Mutational analysis of a nanobody designed against a DUF1364 family protein

Target, a DUF1364 family protein: MMLKAPVYRSSRWLAAVRSLECCVMCGRYGVQAAHRNEGKGMARKVDDCLTAALCPDCHREIDNGHGLTREERRQRMDAAIIETIAQLARRGLIRVE

Starting nanobody: QLQLVETGGGLVKPGGSLRLSCVVSGFQLEFFYYAWVRQAPGKELEWVSSIDGLTGKTYYEDSVKGRFTISTDNAKNTLYLQMSSLKPEDTAVYYCARSWGSGVHDLSALEHWGQGTQVTVSS

Backbone model:
């Protein structure tokens, strides 16, 4: 029987994301580590490395906003995750060992 | 901190061209929609054009299609409106603004408006 790959969980990764200080979308000070979630329910687990540094307002709009379609929200979340990873790397908060 | 500033307005003859700029500071362009909106003397605000900063998809009010082109330059953090074949009816104060959506139907969703730039089309 083949087991599913474990979900990547790291409180240190999430803390590094929060330490970026400014929202990657709007630049506002004060961020959450917003997980890549396409739907409601939160029953599904998402790797902690698939998070974006977002202020509460941008996080709410990406999760539940009505100004954008679901596909447009997904596209922006994915771009924000990519930018977050880039900022973590540029600041030396993640590196290859 | 967050600021949008329009420039490039002026007096131009009918049939002429003008390029408006909207310089954005305090955030990166790519995550939002941006719109140009205008207000002619004594008239209500009128949506002109919008662009999705992420995909580059554009939208135009019918009367400006084929004459105006909205664009962005992410390296300069600047939004543009290239206007050609200008008519006296295009005379207005032009504003740029940010929104989550395209803004075609709900100007109240636009935020962080600039102070505007005057375009006058006159003989």
């Amino acid at each position: 029987m083949m087991l599913k790959a474990p979900v990547y969980r790291s409180s240190r990764w999430l803390a590094a994301v929060r330490s970026l200080e400014c929202c990657v979308m709007c630049g506002r000070y004060g961020v959450q580590a917003a997980h890549r979630n396409e739907g409601k329910g939160m029953a599904r687990k998402v790797d902690d490395c698939l998070t974006a540094a977002l202020c509460p307002d941008c996080h709410r709009e990406i999760d539940n906003g009505h100004g954008l379609t679901r596909e447009e929200r997904r596209q922006r979340m994915d771009a924000a995750i990519i930018e977050t990873i880039a900022q973590l790397a540029r600041r030396g908060l993640i590196r290859v060992e | 901190q967050l600021q949008l500033v329009e420039t490039g307005g002026g007096l131009v003859k009918p049939g002429g061209s003008l390029r408006l700029s909207c310089v954005v500071s305090g955030f990166q362009l790519e995550f939002f929609y941006y719109a140009w909106v205008r207000q002619a003397p004594g008239k209500e605000l009128e949506w002109v054009s919008s662009i999705d900063g992420l995909t580059g998809k554009t939208y135009y009010e019918d009367s400006v299609k084929g004459r105006f082109t909205i664009s962005t330059d992410n390296a300069k953090n600047t939004l543009y409106l290239q206007m050609s074949s200008l008519k006296p009816e295009d005379t207005a104060v032009y504003y740029c603004a940010r929104s989550w959506g395209s803004g075609v139907h709900d100007l109240s969703a636009l935020e962080h408006w600039g102070q505007g730039t005057q375009v006058t089309v006159s003989s």

The site combined a target loop around Met25 with nearby helices and loop residue Leu68. In the binder's first complementarity-determining region (CDR1), Phe27 and Phe32 rested on target Cys26, Phe31 bridged Val24 and Met25 to Ala79 and Ala80, and Tyr33 met Leu68 and Glu72. CDR2 placed Asp52 and Leu54 against target Arg76, while Trp100 in CDR3 covered target Cys58, Glu61, Ile62 and Leu68. All structures and binding outcomes came from prediction rather than measurement. Each variant was compared with its parent, the best design up to that point.

Gly26→Ala with Phe31→Tyr was predicted to be neutral, and the parent was retained. Ala26 gave up faint contacts with target Cys26 and Gly27. Tyr31 traded packing on target Val24 for Arg76 but kept its other contacts, including a backbone hydrogen bond to Arg76, suggesting room for either ring.

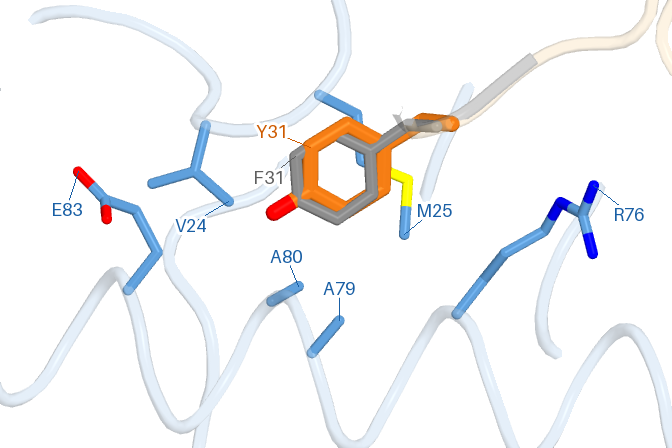
Phe31→Tyr near target Met25, Arg76 and Ala79, with the old side chain gray, the new one orange and target residues blue. The close-ups each come from a single predicted structure, whose polar contacts are dashed; a bond that most other predictions lack is treated as absent in the text.

Phe27→Leu with Phe31→Ile was predicted to be strongly deleterious. Both rings had lain against the target's Met25 loop, and the variant could not be placed reliably. Branched aliphatic side chains may have covered this surface less well despite remaining hydrophobic.

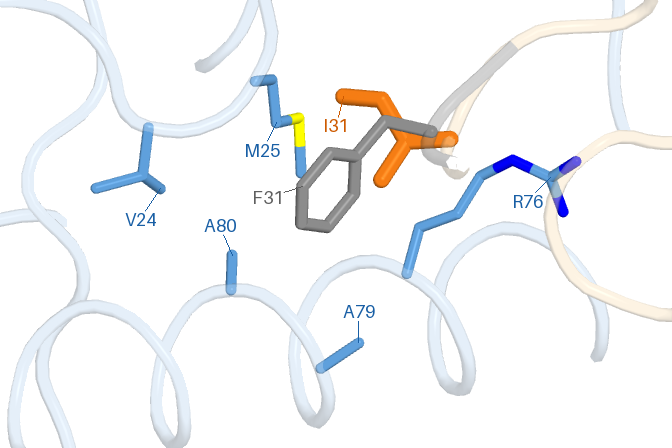
Phe31→Ile, overlaid on the parent's pose, with target Val24, Met25 and Ala79.

For Phe31→Arg with Tyr33→Phe, the prediction was strongly deleterious. No dependable binding mode emerged. The pair put a charge where the binder had met a largely nonpolar patch and removed the hydroxyl that had hydrogen-bonded to target Glu72; either could have contributed.

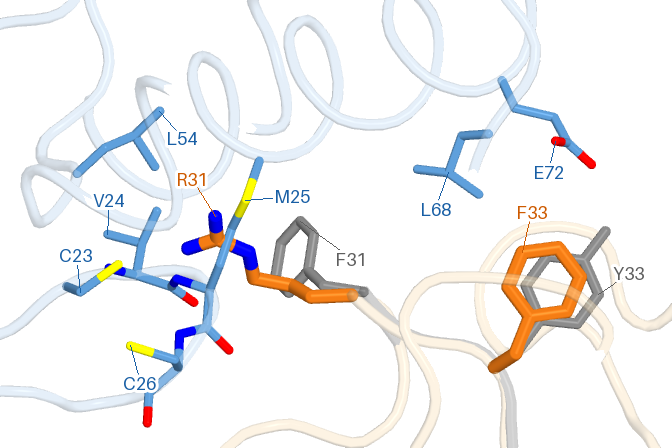
Phe31→Arg and Tyr33→Phe, overlaid on the parent's pose, with target Met25, Leu68 and Glu72.

Combining Phe31→Gln, Tyr33→His and Trp100→Leu was predicted to be severely deleterious. Three aromatic residues spanning the site from target Met25 to Leu68 became smaller or more polar. Lost hydrophobic coverage was a plausible cause, although the complex was too uncertain to interpret.

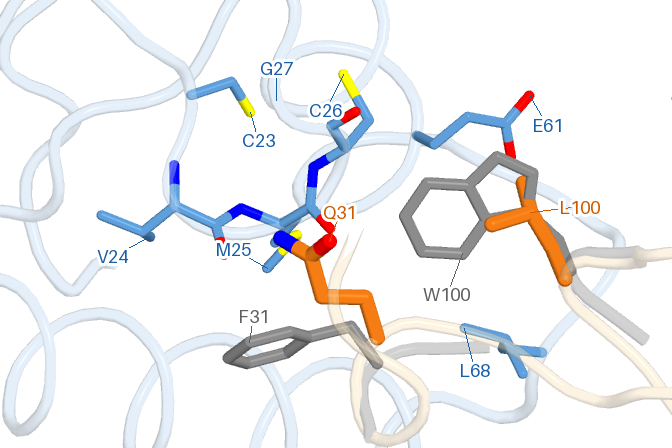
Trp100→Leu and Phe31→Gln, overlaid on the parent's pose, with target Met25, Glu61 and Leu68.

Tyr33→Phe with Trp100→Glu had a strongly deleterious predicted effect, leaving the binder's position unresolved. Besides removing the hydrogen bond to target Glu72, the pair replaced a broad ring with a carboxylate, which target Glu61 may have repelled.

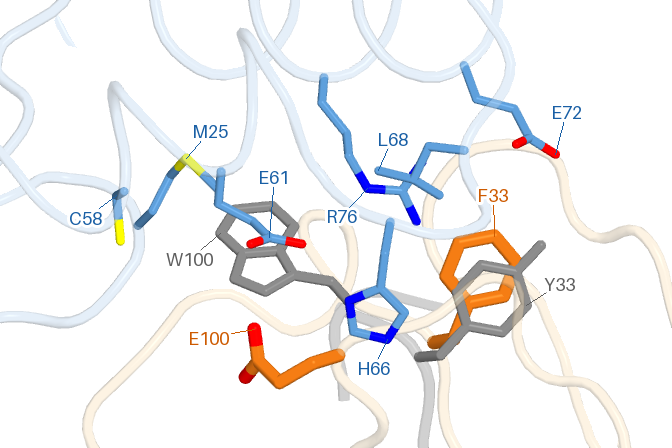
Trp100→Glu and Tyr33→Phe with target Cys58, Glu61, Leu68 and Glu72.

Gly26→Ala, Thr55→Ser and Ser102→Asn together were predicted to be beneficial, and this variant became the parent. All three lay at the interface rim, one in each CDR. Ala26 and Ser55 lost glancing contacts with the target's Met25 loop and Gln75, respectively, while Asn102 newly brushed target Gly67. These small shifts neither explained the gain nor singled out one mutation.

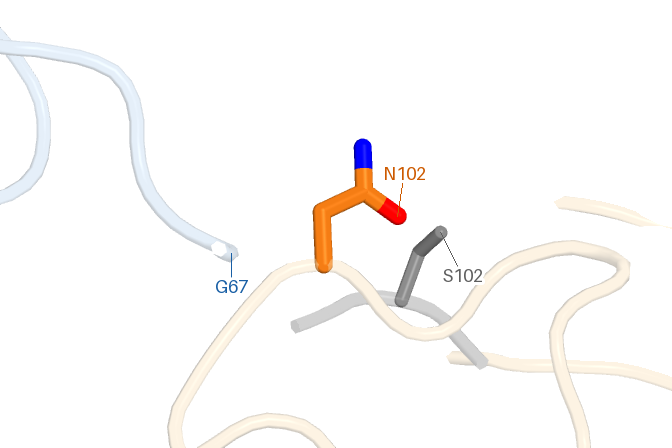
Ser102→Asn with target Gly67.

Trp100→His alone was predicted to be deleterious. Histidine lay against target Cys58 and Glu61, just as tryptophan did in this parent, so the contact partners did not explain the decline. The smaller, more polar ring may have buried less nonpolar surface.

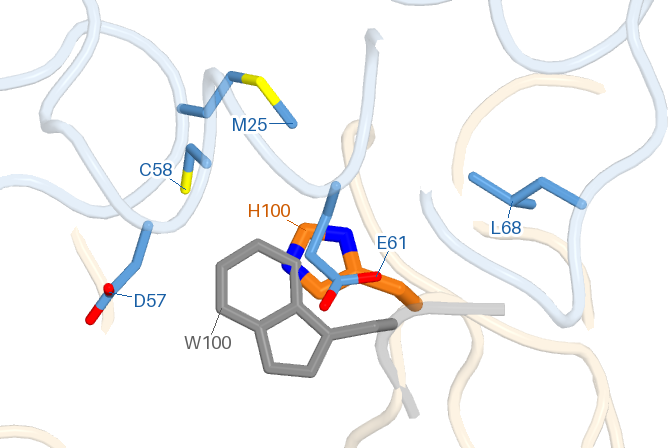
Trp100→His with target Cys58, Glu61 and Leu68.

The variant carrying Phe31→Ser, Tyr33→Arg and Gly101→Lys was predicted to be strongly deleterious. Its placement was unreliable. It lacked the rings that had covered target Met25 and Leu68, and carried a long, charged side chain where glycine had grazed target Gly67. These effects could not be separated.

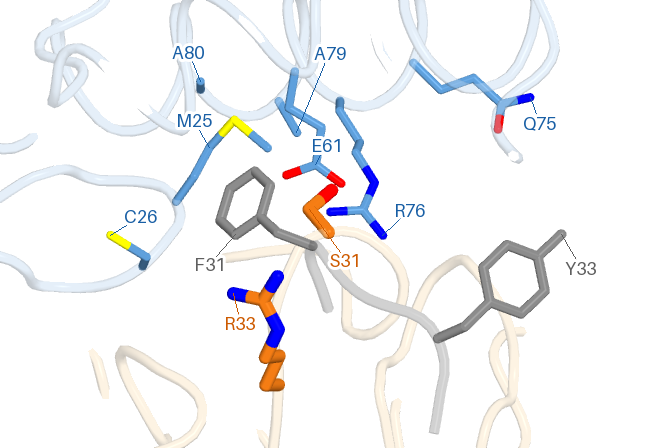
Phe31→Ser and Tyr33→Arg with target Met25, Glu61, Arg76 and Ala79.

Phe31→Tyr, Tyr33→Asn and Leu54→Trp were jointly predicted to be highly deleterious, with no well-defined complex. Because Tyr31 had been tolerated earlier, the other mutations seemed likelier causes. Asn33 may have been too short to reach target Leu68 and Glu72, and Trp54 too bulky beside target Gln75 and Arg76.

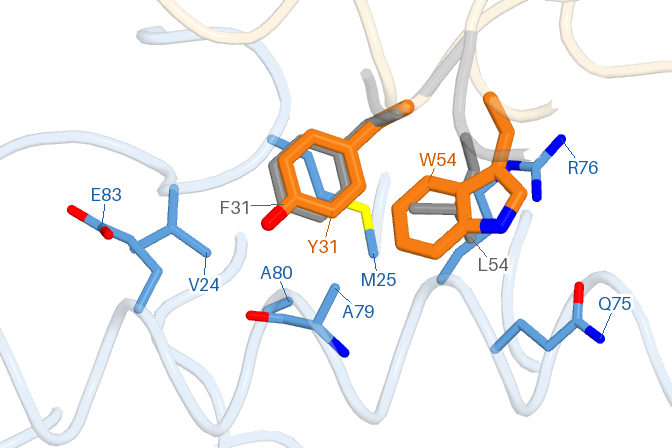
Phe31→Tyr and Leu54→Trp with target Met25, Gln75, Arg76 and Ala79.

Arg98→Tyr, at the base of CDR3, was predicted to be strongly deleterious. Arginine had only skimmed target Cys26, and tyrosine made no persistent contact. Elsewhere, binder Tyr33 lost its packing against target Glu72. So large an effect from a marginal contact suggested that Arg98 helped support the binding loops.

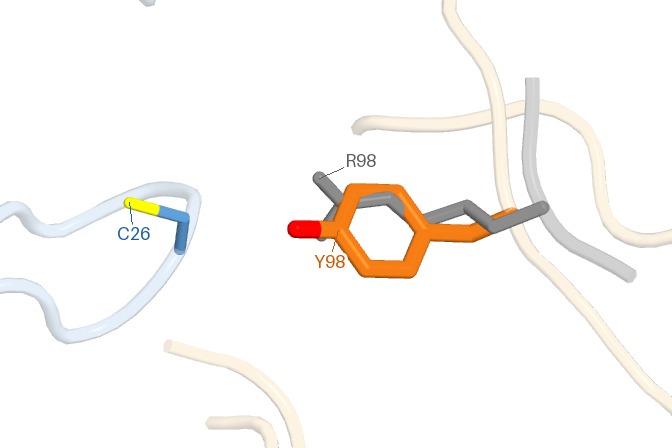
Arg98→Tyr with target Cys26.

In CDR1, Gln28→Asn with Glu30→Met was predicted to be beneficial, and both were carried forward. Asn28 kept light contact with target Val24 and Met25 but no longer reached Glu83. Position 30 made no lasting contact before or after, and binder Phe32 lost its packing on target Met25. The contacts did not account for the gain, although removing a negative charge near target Glu83 might have helped.

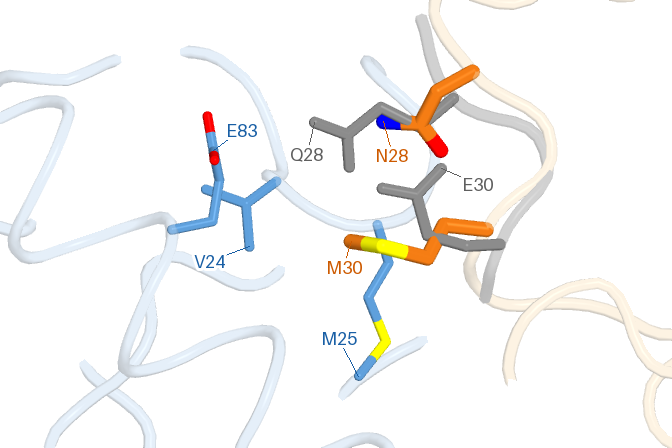
Gln28→Asn and Glu30→Met with target Val24, Met25 and Glu83.

For Tyr33→Phe, Leu54→Ser and Gly101→Ser, the predicted effect was severely deleterious. Phe33 stayed on target Leu68 but lost both packing and hydrogen bonding to Glu72. Ser54 scarcely reached target Gln75 and Arg76, and binder Phe31 lost target Val24. Closer contact between Ser101 and target Gly67 apparently did not compensate.

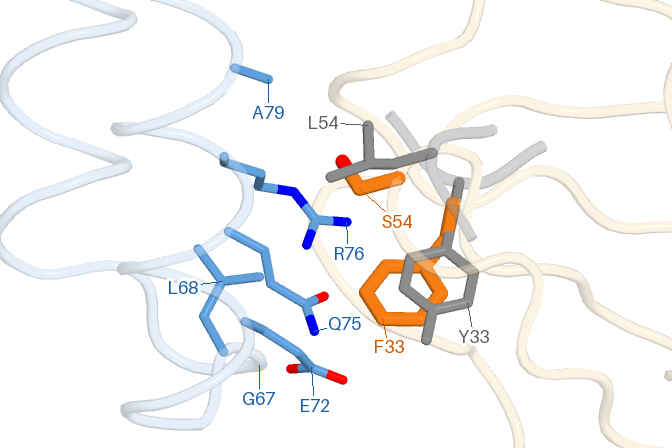
Tyr33→Phe and Leu54→Ser with target Leu68, Glu72, Gln75 and Arg76.

Introducing Phe31→Tyr, Phe32→Pro and Asp52→Glu was predicted to be strongly deleterious, and no trustworthy pose resulted. Proline removed a ring from target Cys26 and may have distorted CDR1. The longer Glu52 could have disturbed the salt bridge with target Arg76 or increased repulsion from target Glu72.

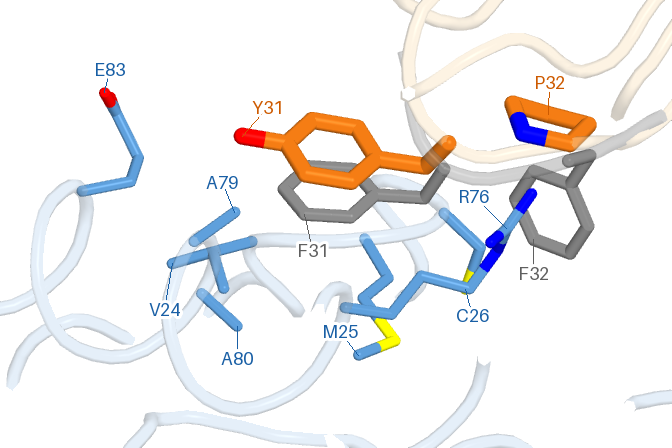
Phe31→Tyr and Phe32→Pro, overlaid on the parent's pose, with target Met25, Cys26 and Arg76.

Tyr33→Phe with Trp100→Arg was predicted to be deleterious. Phe33 lay against target Leu68, Glu72 and Arg76 without the hydrogen bond. Arg100 only grazed target Glu61 and Leu68, whereas tryptophan had covered both along with Met25, Cys58 and Ile62. Binder Phe27 and Phe31 also lost some packing. The penalty was milder than with Phe33 and Glu100, perhaps because a positive charge better suited target Glu61, although the parents differed.

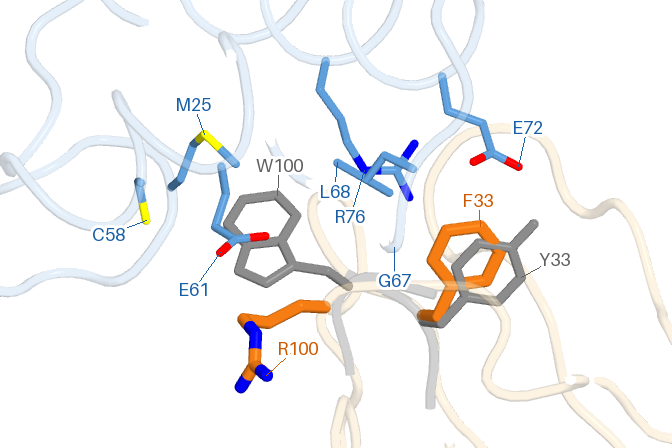
Trp100→Arg and Tyr33→Phe with target Cys58, Glu61, Leu68 and Glu72.

Phe27→Leu, Phe31→Trp and Tyr33→Arg together had a strongly deleterious predicted effect. Trp31 gained a hydrogen bond to the backbone of target Val24, and Arg33 formed a salt bridge with target Glu72. However, packing was lost between Leu27 and target Val24 and Met25, between Arg33 and target Leu68, and between Phe32 and target Cys26. The new polar bonds seemed insufficient to replace it.

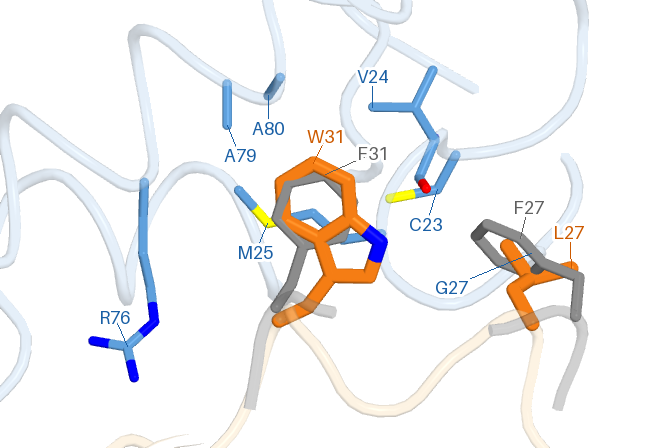
Phe31→Trp and Phe27→Leu with target Val24, Met25, Gly27 and Ala79.

Tyr34→Met was predicted to be beneficial and was kept. Neither residue at this CDR1 position made steady contact with the target. Nearby, binder Asn28 gained a backbone-to-backbone hydrogen bond with target Met25, and Phe32 regained its packing there, while Phe27 lost target Val24 and Gly27. The flexible methionine may have let CDR1 settle differently against the target loop.

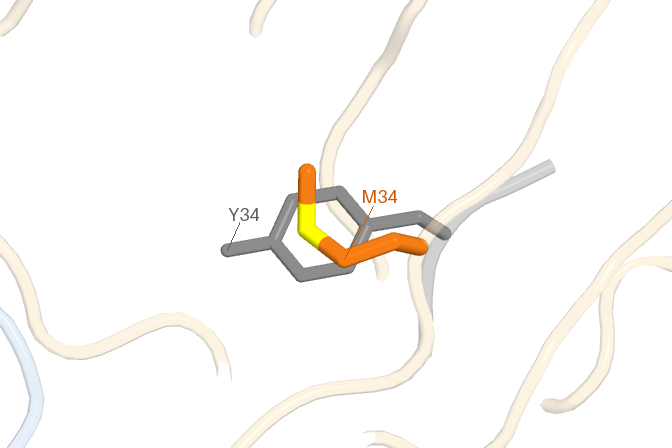
Tyr34→Met, with no target residue close enough to be drawn.

The best design overall carried Gly26→Ala, Gln28→Asn, Glu30→Met, Tyr34→Met, Thr55→Ser and Ser102→Asn. Together these were predicted to be strongly beneficial relative to the start, and the interface was modelled with confidence.

Final nanobody: QLQLVETGGGLVKPGGSLRLSCVVSAFNLMFFYMAWVRQAPGKELEWVSSIDGLSGKTYYEDSVKGRFTISTDNAKNTLYLQMSSLKPEDTAVYYCARSWGNGVHDLSALEHWGQGTQVTVSS

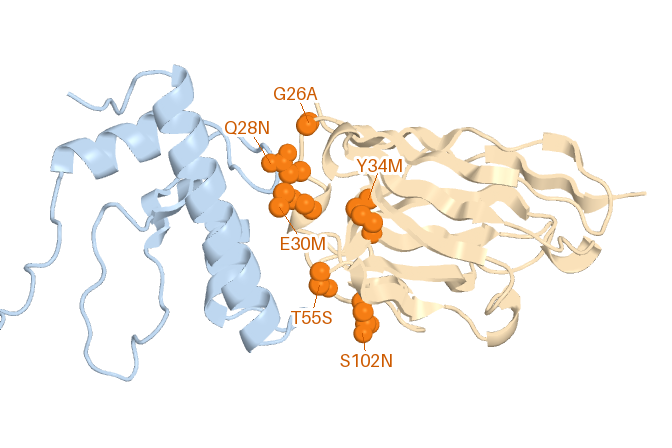
The final complex, with the target pale blue, the binder pale orange and side chains that differ from the start as orange spheres.

The predictions favored a binder with an intact aromatic core: Phe27 and Phe32 on the target's Met25 loop, phenylalanine or tyrosine at position 31 between that loop and the Ala79 helix, Tyr33 on target Leu68 with its hydroxyl bonded to Glu72, and Trp100 across the patch around target Cys58 and Ile62. In CDR2, they favored keeping the short, acidic Asp52 paired with target Arg76 and the hydrophobic Leu54 alongside it. Of these positions, only 100 was mutated alone, so the other preferences were inferred from combinations.

Predicted gains came from the rim and from supporting positions, most clearly methionine at 34, which was accompanied by a backbone bond from Asn28 to target Met25. The predictions disfavored replacing core rings with small, aliphatic or charged side chains, trading packing for new polar bonds, and exchanging Arg98 for tyrosine despite its slight contact with the target.